# What makes a nanobody better against Cas2? Questions and predictions

Target, the bacterial CRISPR-associated endonuclease Cas2 (possibly one domain of it): MLLLISYDLSKPGRDYSTLHQAIQRVGTWWHCLESVWIVETNRQAIDVRDEIKKYIDANDKLVVLRVGGGWGTYNLDNDCNRWLETRM

Starting nanobody, the first template: QVQLVESGGGLVQAGGSLRLSCTASGRTFNILYMAWFRQAPGKEREFLATVRWRSGSTYYMDSVKGRFTISRDKGKNTVYLQMDSLKPEDTAVYYCTAWRLGPNSPQYWGQGTQVTVSS

Co-folded model of the target and the binder:
């Protein structure tokens, strides 16, 4: 299944490498917008939220949604669109 | 694919300065940020500083804040690390890294440049 992960980080410019690595450990990923990821996983949205929130601050915001079906993009690279086409 | 090449390392006395450079080549569009890490012998790799590519916003670990300055030149696809007031404890291999947007895009790493600070 596909999960969308979106966050707002209150401190721009801090080290995000551990957050990125945590998301990448969930499954194959789509990271074509700065703060929006889609991951392919068998894990439930609540379990993924609980894992990812370890790597953000109390002032940060996070949502994890199951997604699928119809999709559309604007001004993304062909690789980004192909990833969606083959999985949605 | 992004290739990263560091330069500017060397031997310097304590209290001295060095400027490291790292130039990105290949698929360099959509770079999100670049960063510097270091690894001393027998230690884990340590994050030092990052710069967001579009905005130029920076972030530093406390251990180097006030002594190190990260900057970038978008026209040259180059990130810099100005290291001042160097200490023997700063002796390490210094690595440049980059993240770009994309499907399954990994974190990219340079080969590293040695910095040795003598007392």
């Amino acid at each position: 299944m596909l999960l969308l992960i979106s966050y707002d980080l209150s401190k721009p410019g801090r080290d995000y490498s551990t957050l990125h690595q945590a998301i990448q450990r969930v499954g194959t990923w789509w990271h074509c917008l700065e703060s929006v990821w889609i991951v392919e996983t068998n894990r439930q949205a609540i379990d993924v939220r609980d894992e990812i929130k370890k790597y953000i601050d109390a002032n940060d915001k996070l949502v994890v949604l199951r997604v699928g079906g119809g999709w559309g993009t604007y001004n993304l690279d062909n690789d980004c669109n192909r990833w969606l086409e083959t999985r949605m | 694919q992004v290739q990263l090449v560091e330069s500017g390392g060397g031997l310097v006395q304590a209290g001295g300065s060095l400027r490291l450079s790292c130039t990105a080549s290949g698929r360099t569009f959509n770079i999100l940020y670049m960063a510097w890490f270091r690894q001393a012998p027998g230690k884990e790799r340590e994050f030092l500083a990052t710069v967001r590519w579009r905005s130029g916003s920076t972030y530093y670990m406390d251990s180097v804040k006030g002594r190190f300055t990260i900057s970038r030149d978008k026209g040259k696809n180059t990130v810099y690390l100005q290291m001042d007031s160097l200490k023997p404890e700063d002796t390490a291999v210094y690595y440049c890294t980059a993240w770009r947007l994309g499907p399954n895009s990994p974190q990219y790493w340079g080969q590293g440049t040695q910095v040795t600070v003598s007392s």

Where does the nanobody sit? It covers target loops at residues 11-16 and 28-34, plus Asp77, and helix residues including Ser17, His20, Asp79 and Trp83. In the starting model, binder CDR1 faces Asp77, Asp79 and Glu34, CDR2 faces Tyr16, Gly13 and Arg14, and CDR3 runs from Ser17 and His20 to Trp29, His31 and Trp83. Numbering is sequential along each chain.

How is binding judged? Every structure and every binding effect here is computed; none is measured. Each candidate is compared with the template, the best design so far.

## Serine 105 to glycine, proline 106 to leucine

What if two CDR3 residues that only graze the target, Ser105 near Gln24 and Trp29 and Pro106 near Trp29, are replaced together?

Prediction: this candidate is expected to reduce affinity, so the template stays. Gly105 keeps the same light touch, while Leu106 has no steady contact. Nearby, binder Arg100 gains a salt bridge with target Asp77, but binder Asn104 loses its side-chain hydrogen bond to the backbone of Trp29. That lost bond may be what costs most.

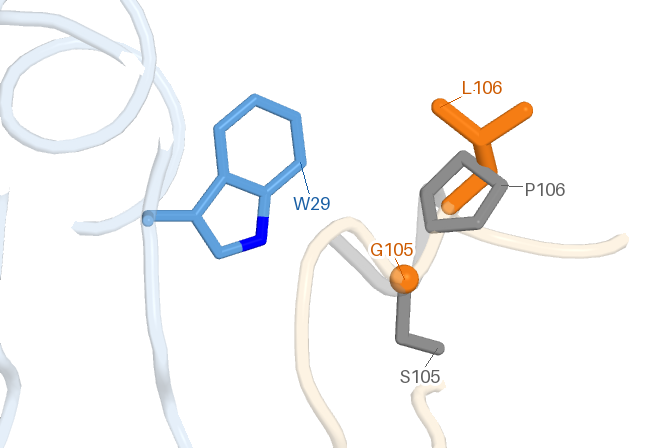
Serine 105 to glycine and proline 106 to leucine near target Trp29, with old side chains gray, new ones orange and target residues blue. Only one of the repeated predictions is pictured each time, with dashes for its possible hydrogen bonds; a bond that most other predictions lack is treated as absent in the text.

## Tryptophan 99 to tyrosine, leucine 101 to tryptophan, glycine 102 to histidine

Can CDR3 take three larger changes? In the template, Trp99 packs against target Ser17 and His20, Leu101 against His31, Cys32 and Leu33, and Gly102 pairs backbone to backbone with His31.

Prediction: affinity is expected to be reduced strongly, and the template is kept. The model cannot place the new side chains reliably, so their contacts are unknown. Tryptophan and histidine are much bulkier than the leucine and glycine they replace, which may be hard to fit here.

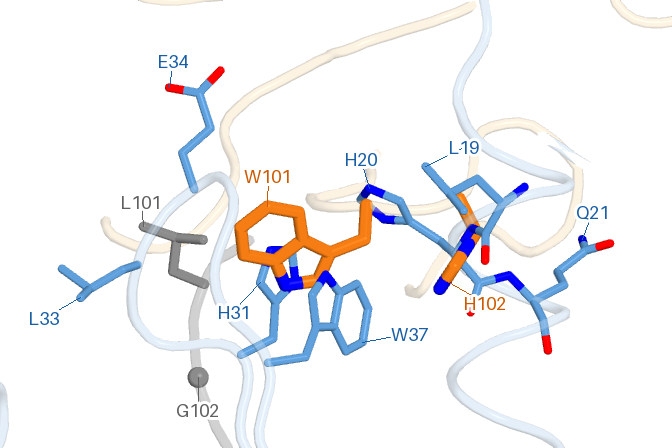
Leucine 101 to tryptophan and glycine 102 to histidine, laid onto the earlier design's pose, near target His31, Leu33 and Glu34.

## Asparagine 30 to isoleucine, tyrosine 59 to arginine

Asn30 in CDR1 hydrogen-bonds to target Asp77, and Tyr59 in CDR2 packs on Gly13 and Arg14. What follows if both change?

Prediction: the pair is expected to reduce affinity and is not carried forward. Arg59 still packs on Gly13 and Arg14, but Ile30 makes no steady contact. A likely factor is that isoleucine's nonpolar side chain cannot replace the hydrogen bond to Asp77.

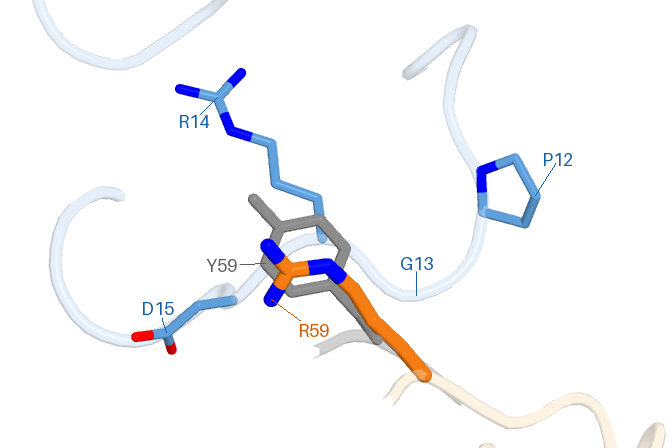
Tyrosine 59 to arginine near target Gly13 and Arg14.

## Asparagine 30 to glutamine, leucine 101 to aspartate

Does a longer amide at 30 still reach Asp77, and can position 101 carry a negative charge?

Prediction: a large loss; this candidate is expected to reduce affinity severely, leaving the template unchanged. Gln30 makes no steady contact, and Asp101 keeps Cys32 but gives up His31 and Leu33. New contacts appear elsewhere: binder Leu32 with His31, Tyr33 with His20, and Arg52 with Pro12. They do not make up the difference, perhaps because a charged side chain poorly replaces a greasy one at 101.

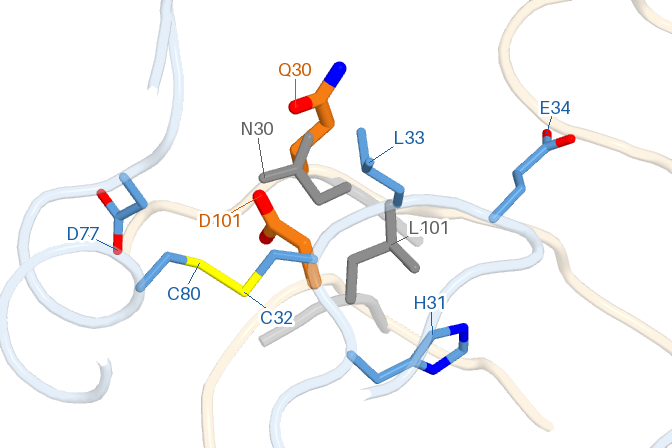
Leucine 101 to aspartate and asparagine 30 to glutamine near target Cys32, Leu33 and Asp77.

## Arginine 52 to tyrosine, arginine 100 to histidine, leucine 101 to isoleucine, serine 105 to phenylalanine

Arg52 in CDR2 packs on target Tyr16 and forms a salt bridge with Glu34. What if it changes along with three CDR3 residues?

Prediction: together, the four replacements are expected to reduce affinity, and none is adopted. Tyr52 shifts to Gly13. His100 trades a light touch on Asp77 for one on His31, and Phe105 merely adds a graze of Asp79. Ile101 keeps Cys32 and gains Glu34 but loses His31 and Leu33; that reduced packing may contribute, though the edits cannot be separated.

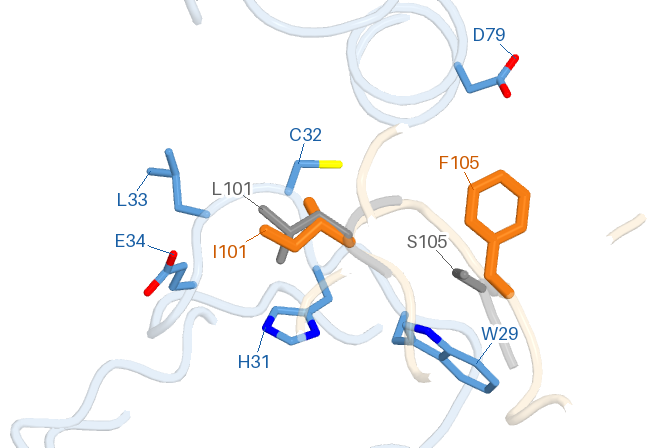
Leucine 101 to isoleucine and serine 105 to phenylalanine near target Trp29, His31, Cys32 and Leu33.

## Arginine 27 to histidine, tryptophan 99 to threonine, arginine 100 to tyrosine

What does the interface lose without the Arg27 salt bridge to target Asp79 and the broad ring of Trp99?

Prediction: affinity is expected to stay about the same, and the template remains in place. His27 has no steady contact, Thr99 only grazes His20, and Tyr100 lightly touches His31 rather than Asp77. The contacts do not explain why so much can go at so little cost.

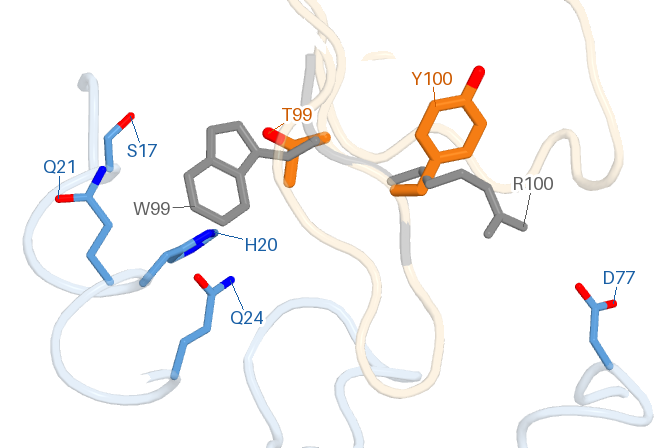
Tryptophan 99 to threonine and arginine 100 to tyrosine near target Ser17, His20 and Asp77.

## Tyrosine 33 to proline, arginine 52 to leucine, tryptophan 99 to glutamate, glutamine 107 to proline

Tyr33 in CDR1 packs on target Tyr16 and His20, while Gln107 in CDR3 hydrogen-bonds to Gln21. Can both become proline while 52 and 99 also change?

Prediction: this candidate is expected to reduce affinity by a wide margin, and the template holds. Glu99 packs on His20 and hydrogen-bonds to it, and Leu52 packs on Gly13. Pro33, however, has no steady contact, and Pro107 only grazes Gln24. Losing a side chain that covers Tyr16 from position 33 is one plausible cause.

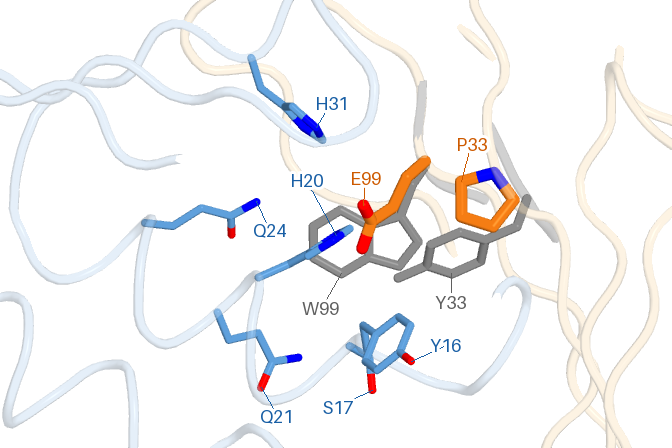
Tryptophan 99 to glutamate and tyrosine 33 to proline near target Tyr16, Ser17 and His20.

## Asparagine 30 to arginine, tryptophan 99 to serine, glycine 102 to glutamine, asparagine 104 to leucine

Asn104 in CDR3 holds target Trp29 twice, backbone to backbone and from its side chain to the target's backbone. Can it change alongside 30, 99 and 102?

Prediction: a severe drop, with the combination expected to reduce affinity; nothing is carried forward. None of the four new residues has a dependable modelled position. One possible contributor is that leucine's side chain cannot form the hydrogen bond that asparagine's does.

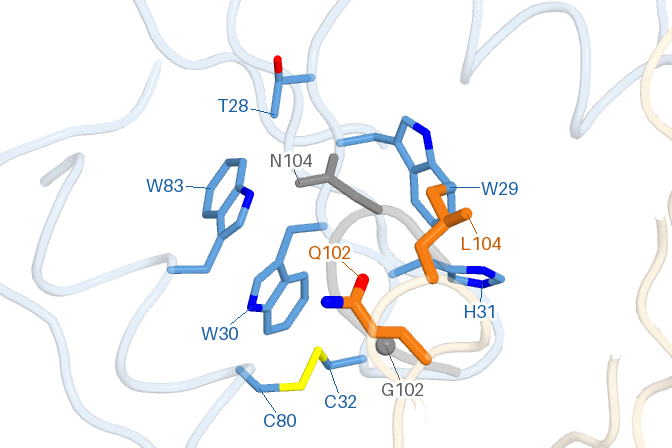
Glycine 102 to glutamine and asparagine 104 to leucine near target Trp29 and His31.

## Tyrosine 33 to isoleucine, arginine 52 to leucine, arginine 54 to asparagine, threonine 58 to valine

What if the surface facing target Tyr16 becomes greasier, while Arg54 and Thr58, neither in steady contact, change too?

Prediction: this candidate is expected to enhance affinity, and all four replacements enter the template. Ile33 keeps Tyr16 but loses His20. Leu52 also keeps Tyr16 but gives up the salt bridge with Glu34, which Asn54 now grazes. Val58 still touches nothing steadily, and binder Trp99 gains packing on Tyr16. Nonpolar side chains may suit that aromatic ring, though the credit is shared.

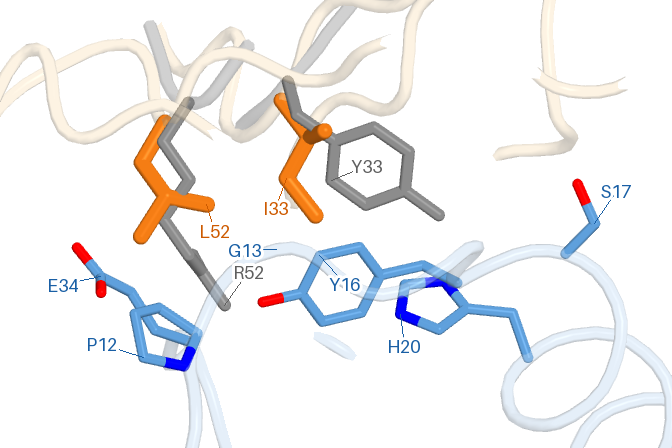
Arginine 52 to leucine and tyrosine 33 to isoleucine near target Gly13, Tyr16 and Glu34.

## Leucine 101 to lysine, glycine 102 to aspartate

Can the tip of CDR3 carry two opposite charges where Leu101 packs on His31, Cys32 and Leu33?

Prediction: the pair is expected to reduce affinity greatly, so the template does not change. Neither new residue can be placed with confidence, and the lost contacts cannot be itemized. Putting charge where a greasy side chain packs is a likely problem.

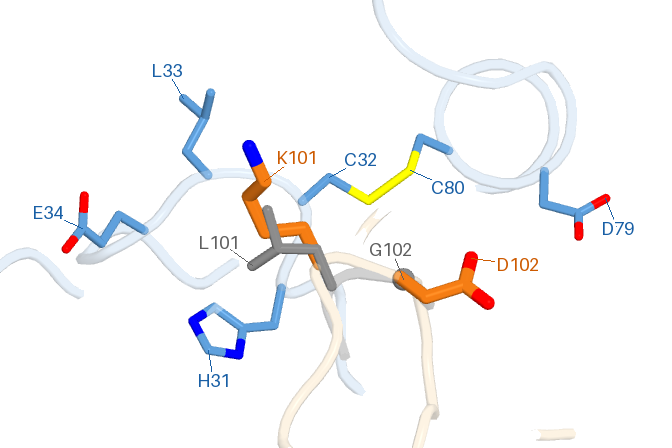
Leucine 101 to lysine and glycine 102 to aspartate near target His31, Cys32 and Leu33.

## Leucine 32 to isoleucine, isoleucine 33 to leucine, leucine 101 to valine, asparagine 104 to arginine

Three of these swaps stay greasy; the fourth puts a long, charged side chain at Asn104, which now also packs on target Trp29. Is that tolerated?

Prediction: no; affinity is expected to be reduced heavily, and the template stands. The model gives no trustworthy placement for any of the four, so the contacts cannot explain the loss. Arginine's size and charge at 104 may play a part.

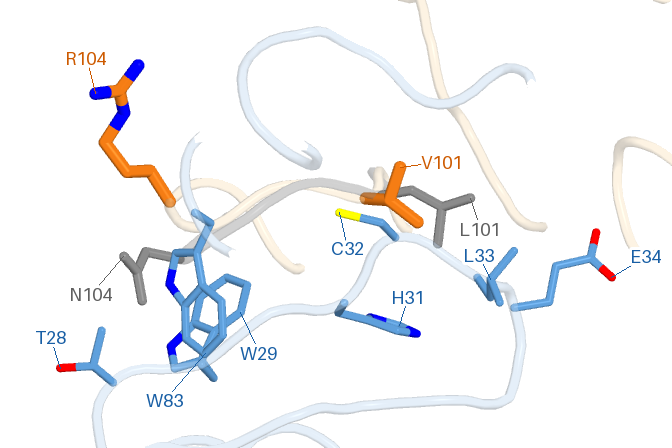
Leucine 101 to valine and asparagine 104 to arginine near target Trp29, His31, Cys32 and Leu33.

## Threonine 50 to isoleucine, tyrosine 59 to proline

In CDR2, Thr50 packs on target Gly13 and Tyr16, and Tyr59 on Gly13 and Arg14. What if both are replaced?

Prediction: the change is expected to reduce affinity by a large amount and is set aside. Ile50 only grazes its former partners, and Pro59 has no steady contact. Binder Trp99 also loses Tyr16, and Gln107 its hydrogen bond to Ser17. Proline lacks tyrosine's broad ring, which may leave Gly13 and Arg14 uncovered.

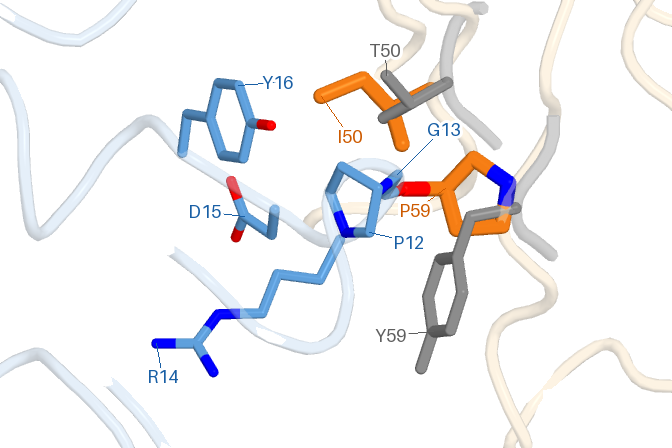
Threonine 50 to isoleucine and tyrosine 59 to proline near target Gly13, Arg14 and Tyr16.

## Isoleucine 33 to phenylalanine, asparagine 54 to arginine, tryptophan 99 to glutamate

What if an aromatic ring returns at 33, the original arginine returns at 54, and glutamate takes position 99?

Prediction: this combination is expected to enhance affinity, and the template takes on all three. Phe33 still packs on target Tyr16, and Arg54 grazes Glu34 as Asn54 did. Glu99 gives up Tyr16 and Ser17 but packs on His20 and hydrogen-bonds to it, while binder Leu101 gains Glu34. A polar partner for His20 may help, although glutamate 99 also appears in a much weaker candidate that has proline at 33.

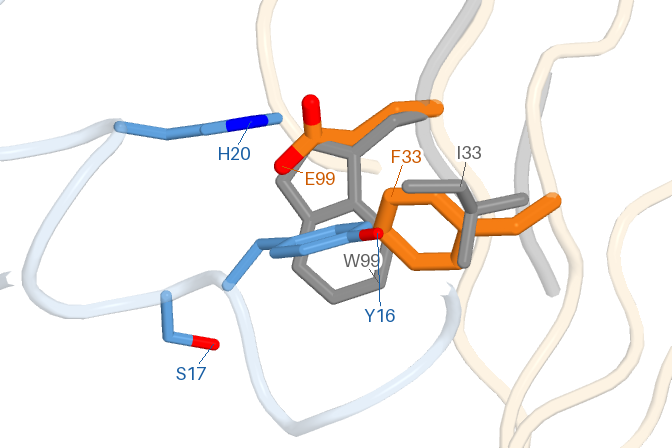
Tryptophan 99 to glutamate and isoleucine 33 to phenylalanine near target Tyr16, Ser17 and His20.

## Leucine 101 to lysine, asparagine 104 to phenylalanine, serine 105 to asparagine, glutamine 107 to histidine

Can CDR3 be rebuilt at four positions at once?

Prediction: affinity is expected to be far lower, so this reduction leaves the template as it is. Lys101 keeps Cys32 and Leu33 but loses His31 and Glu34. Phe104 keeps the backbone pairing with Trp29 and packs on Thr28 and Trp83, yet loses the side-chain hydrogen bond, which phenylalanine cannot make. That may matter. Asn105 and His107 make only light contacts.

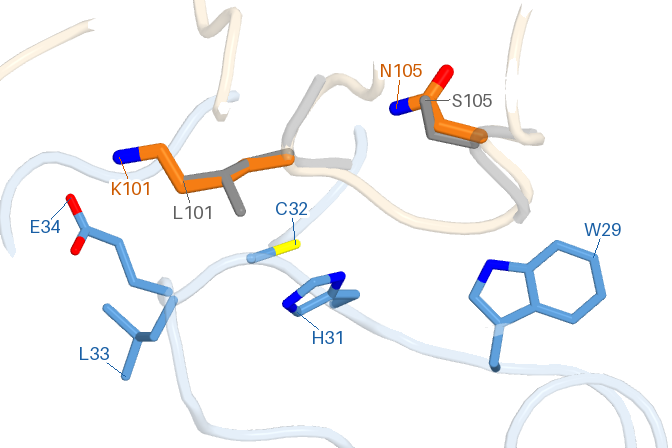
Leucine 101 to lysine and serine 105 to asparagine near target Trp29, His31, Cys32 and Leu33.

## Phenylalanine 29 to histidine, threonine 50 to leucine

Phe29 in CDR1 packs on target Asp77, and Thr50 now hydrogen-bonds to the backbone of Gly13. Are these side chains needed?

Prediction: hardly any change in affinity is expected, and the template keeps both original residues. His29 still packs on Asp77; Leu50 loses the hydrogen bond but adds Tyr16. Binder Arg27 and Arg100 gain salt bridges with Asp77, while framework Phe37 and Phe47 lose contacts with Asp15 and Arg14. These gains and losses may cancel.

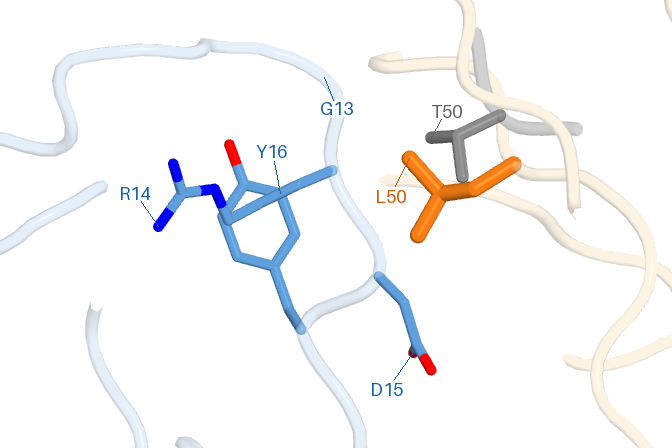
Threonine 50 to leucine near target Gly13, Arg14 and Tyr16.

## Phenylalanine 29 to serine, glutamine 107 to arginine

Gln107 now only grazes target Ser17 and Gln21. What if it becomes positively charged while Phe29 shrinks to serine?

Prediction: the pair is expected to enhance affinity, and both replacements join the template. Ser29 merely touches Asp77, but Arg107 forms a salt bridge with Asp15 and both packs on and hydrogen-bonds to Ser17. Binder Arg100 also gains a salt bridge with Asp77. Opposite charges at 107 and Asp15 are a reasonable explanation, though serine 29 is not tested apart.

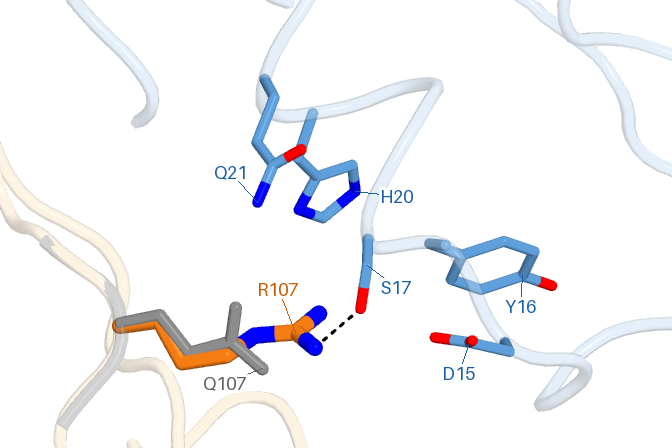
Glutamine 107 to arginine near target Asp15, Ser17 and His20.

## Which design comes out best?

The last template is the best overall, with a predicted affinity far above the start. It carries serine 29, phenylalanine 33, leucine 52, valine 58, glutamate 99 and arginine 107.

Final nanobody: QVQLVESGGGLVQAGGSLRLSCTASGRTSNILFMAWFRQAPGKEREFLATVLWRSGSVYYMDSVKGRFTISRDKGKNTVYLQMDSLKPEDTAVYYCTAERLGPNSPRYWGQGTQVTVSS

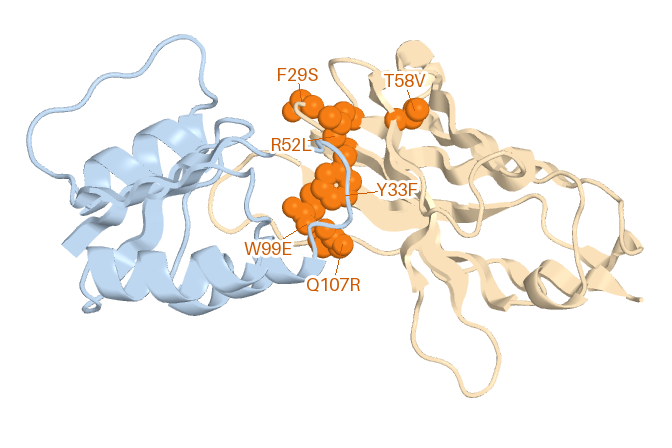
The whole final complex, with the target pale blue, the binder pale orange and the side chains that differ from the start shown as orange spheres.

## What does this target want from a binder?

The predictions favor leaving the center of CDR3 alone. Leu101 supplies a greasy side chain for target His31, Cys32 and Leu33, Gly102 pairs with His31, and Asn104 holds Trp29. Every candidate that alters any of them is predicted to be worse, though always alongside other edits.

Around target Tyr16, they favor a greasy side chain at 33, such as phenylalanine, and leucine at 52. Proline at 33 appears only in a much weaker candidate, and leucine 52 occurs in both good and poor company. Tyrosine at 59 is best kept for Gly13 and Arg14.

Charge seems useful where it meets its opposite: arginine at 107 near Asp15, and at 100 near Asp77. Asn30 also looks worth keeping for Asp77. Position 99 is more forgiving, with glutamate able to serve His20 when its neighbors suit.

What to avoid, on these predictions, is charge or extra bulk at 101 and 102, and proline at 33, 59 or 107. Since nearly all these lessons come from combined edits, single replacements would be the natural next test.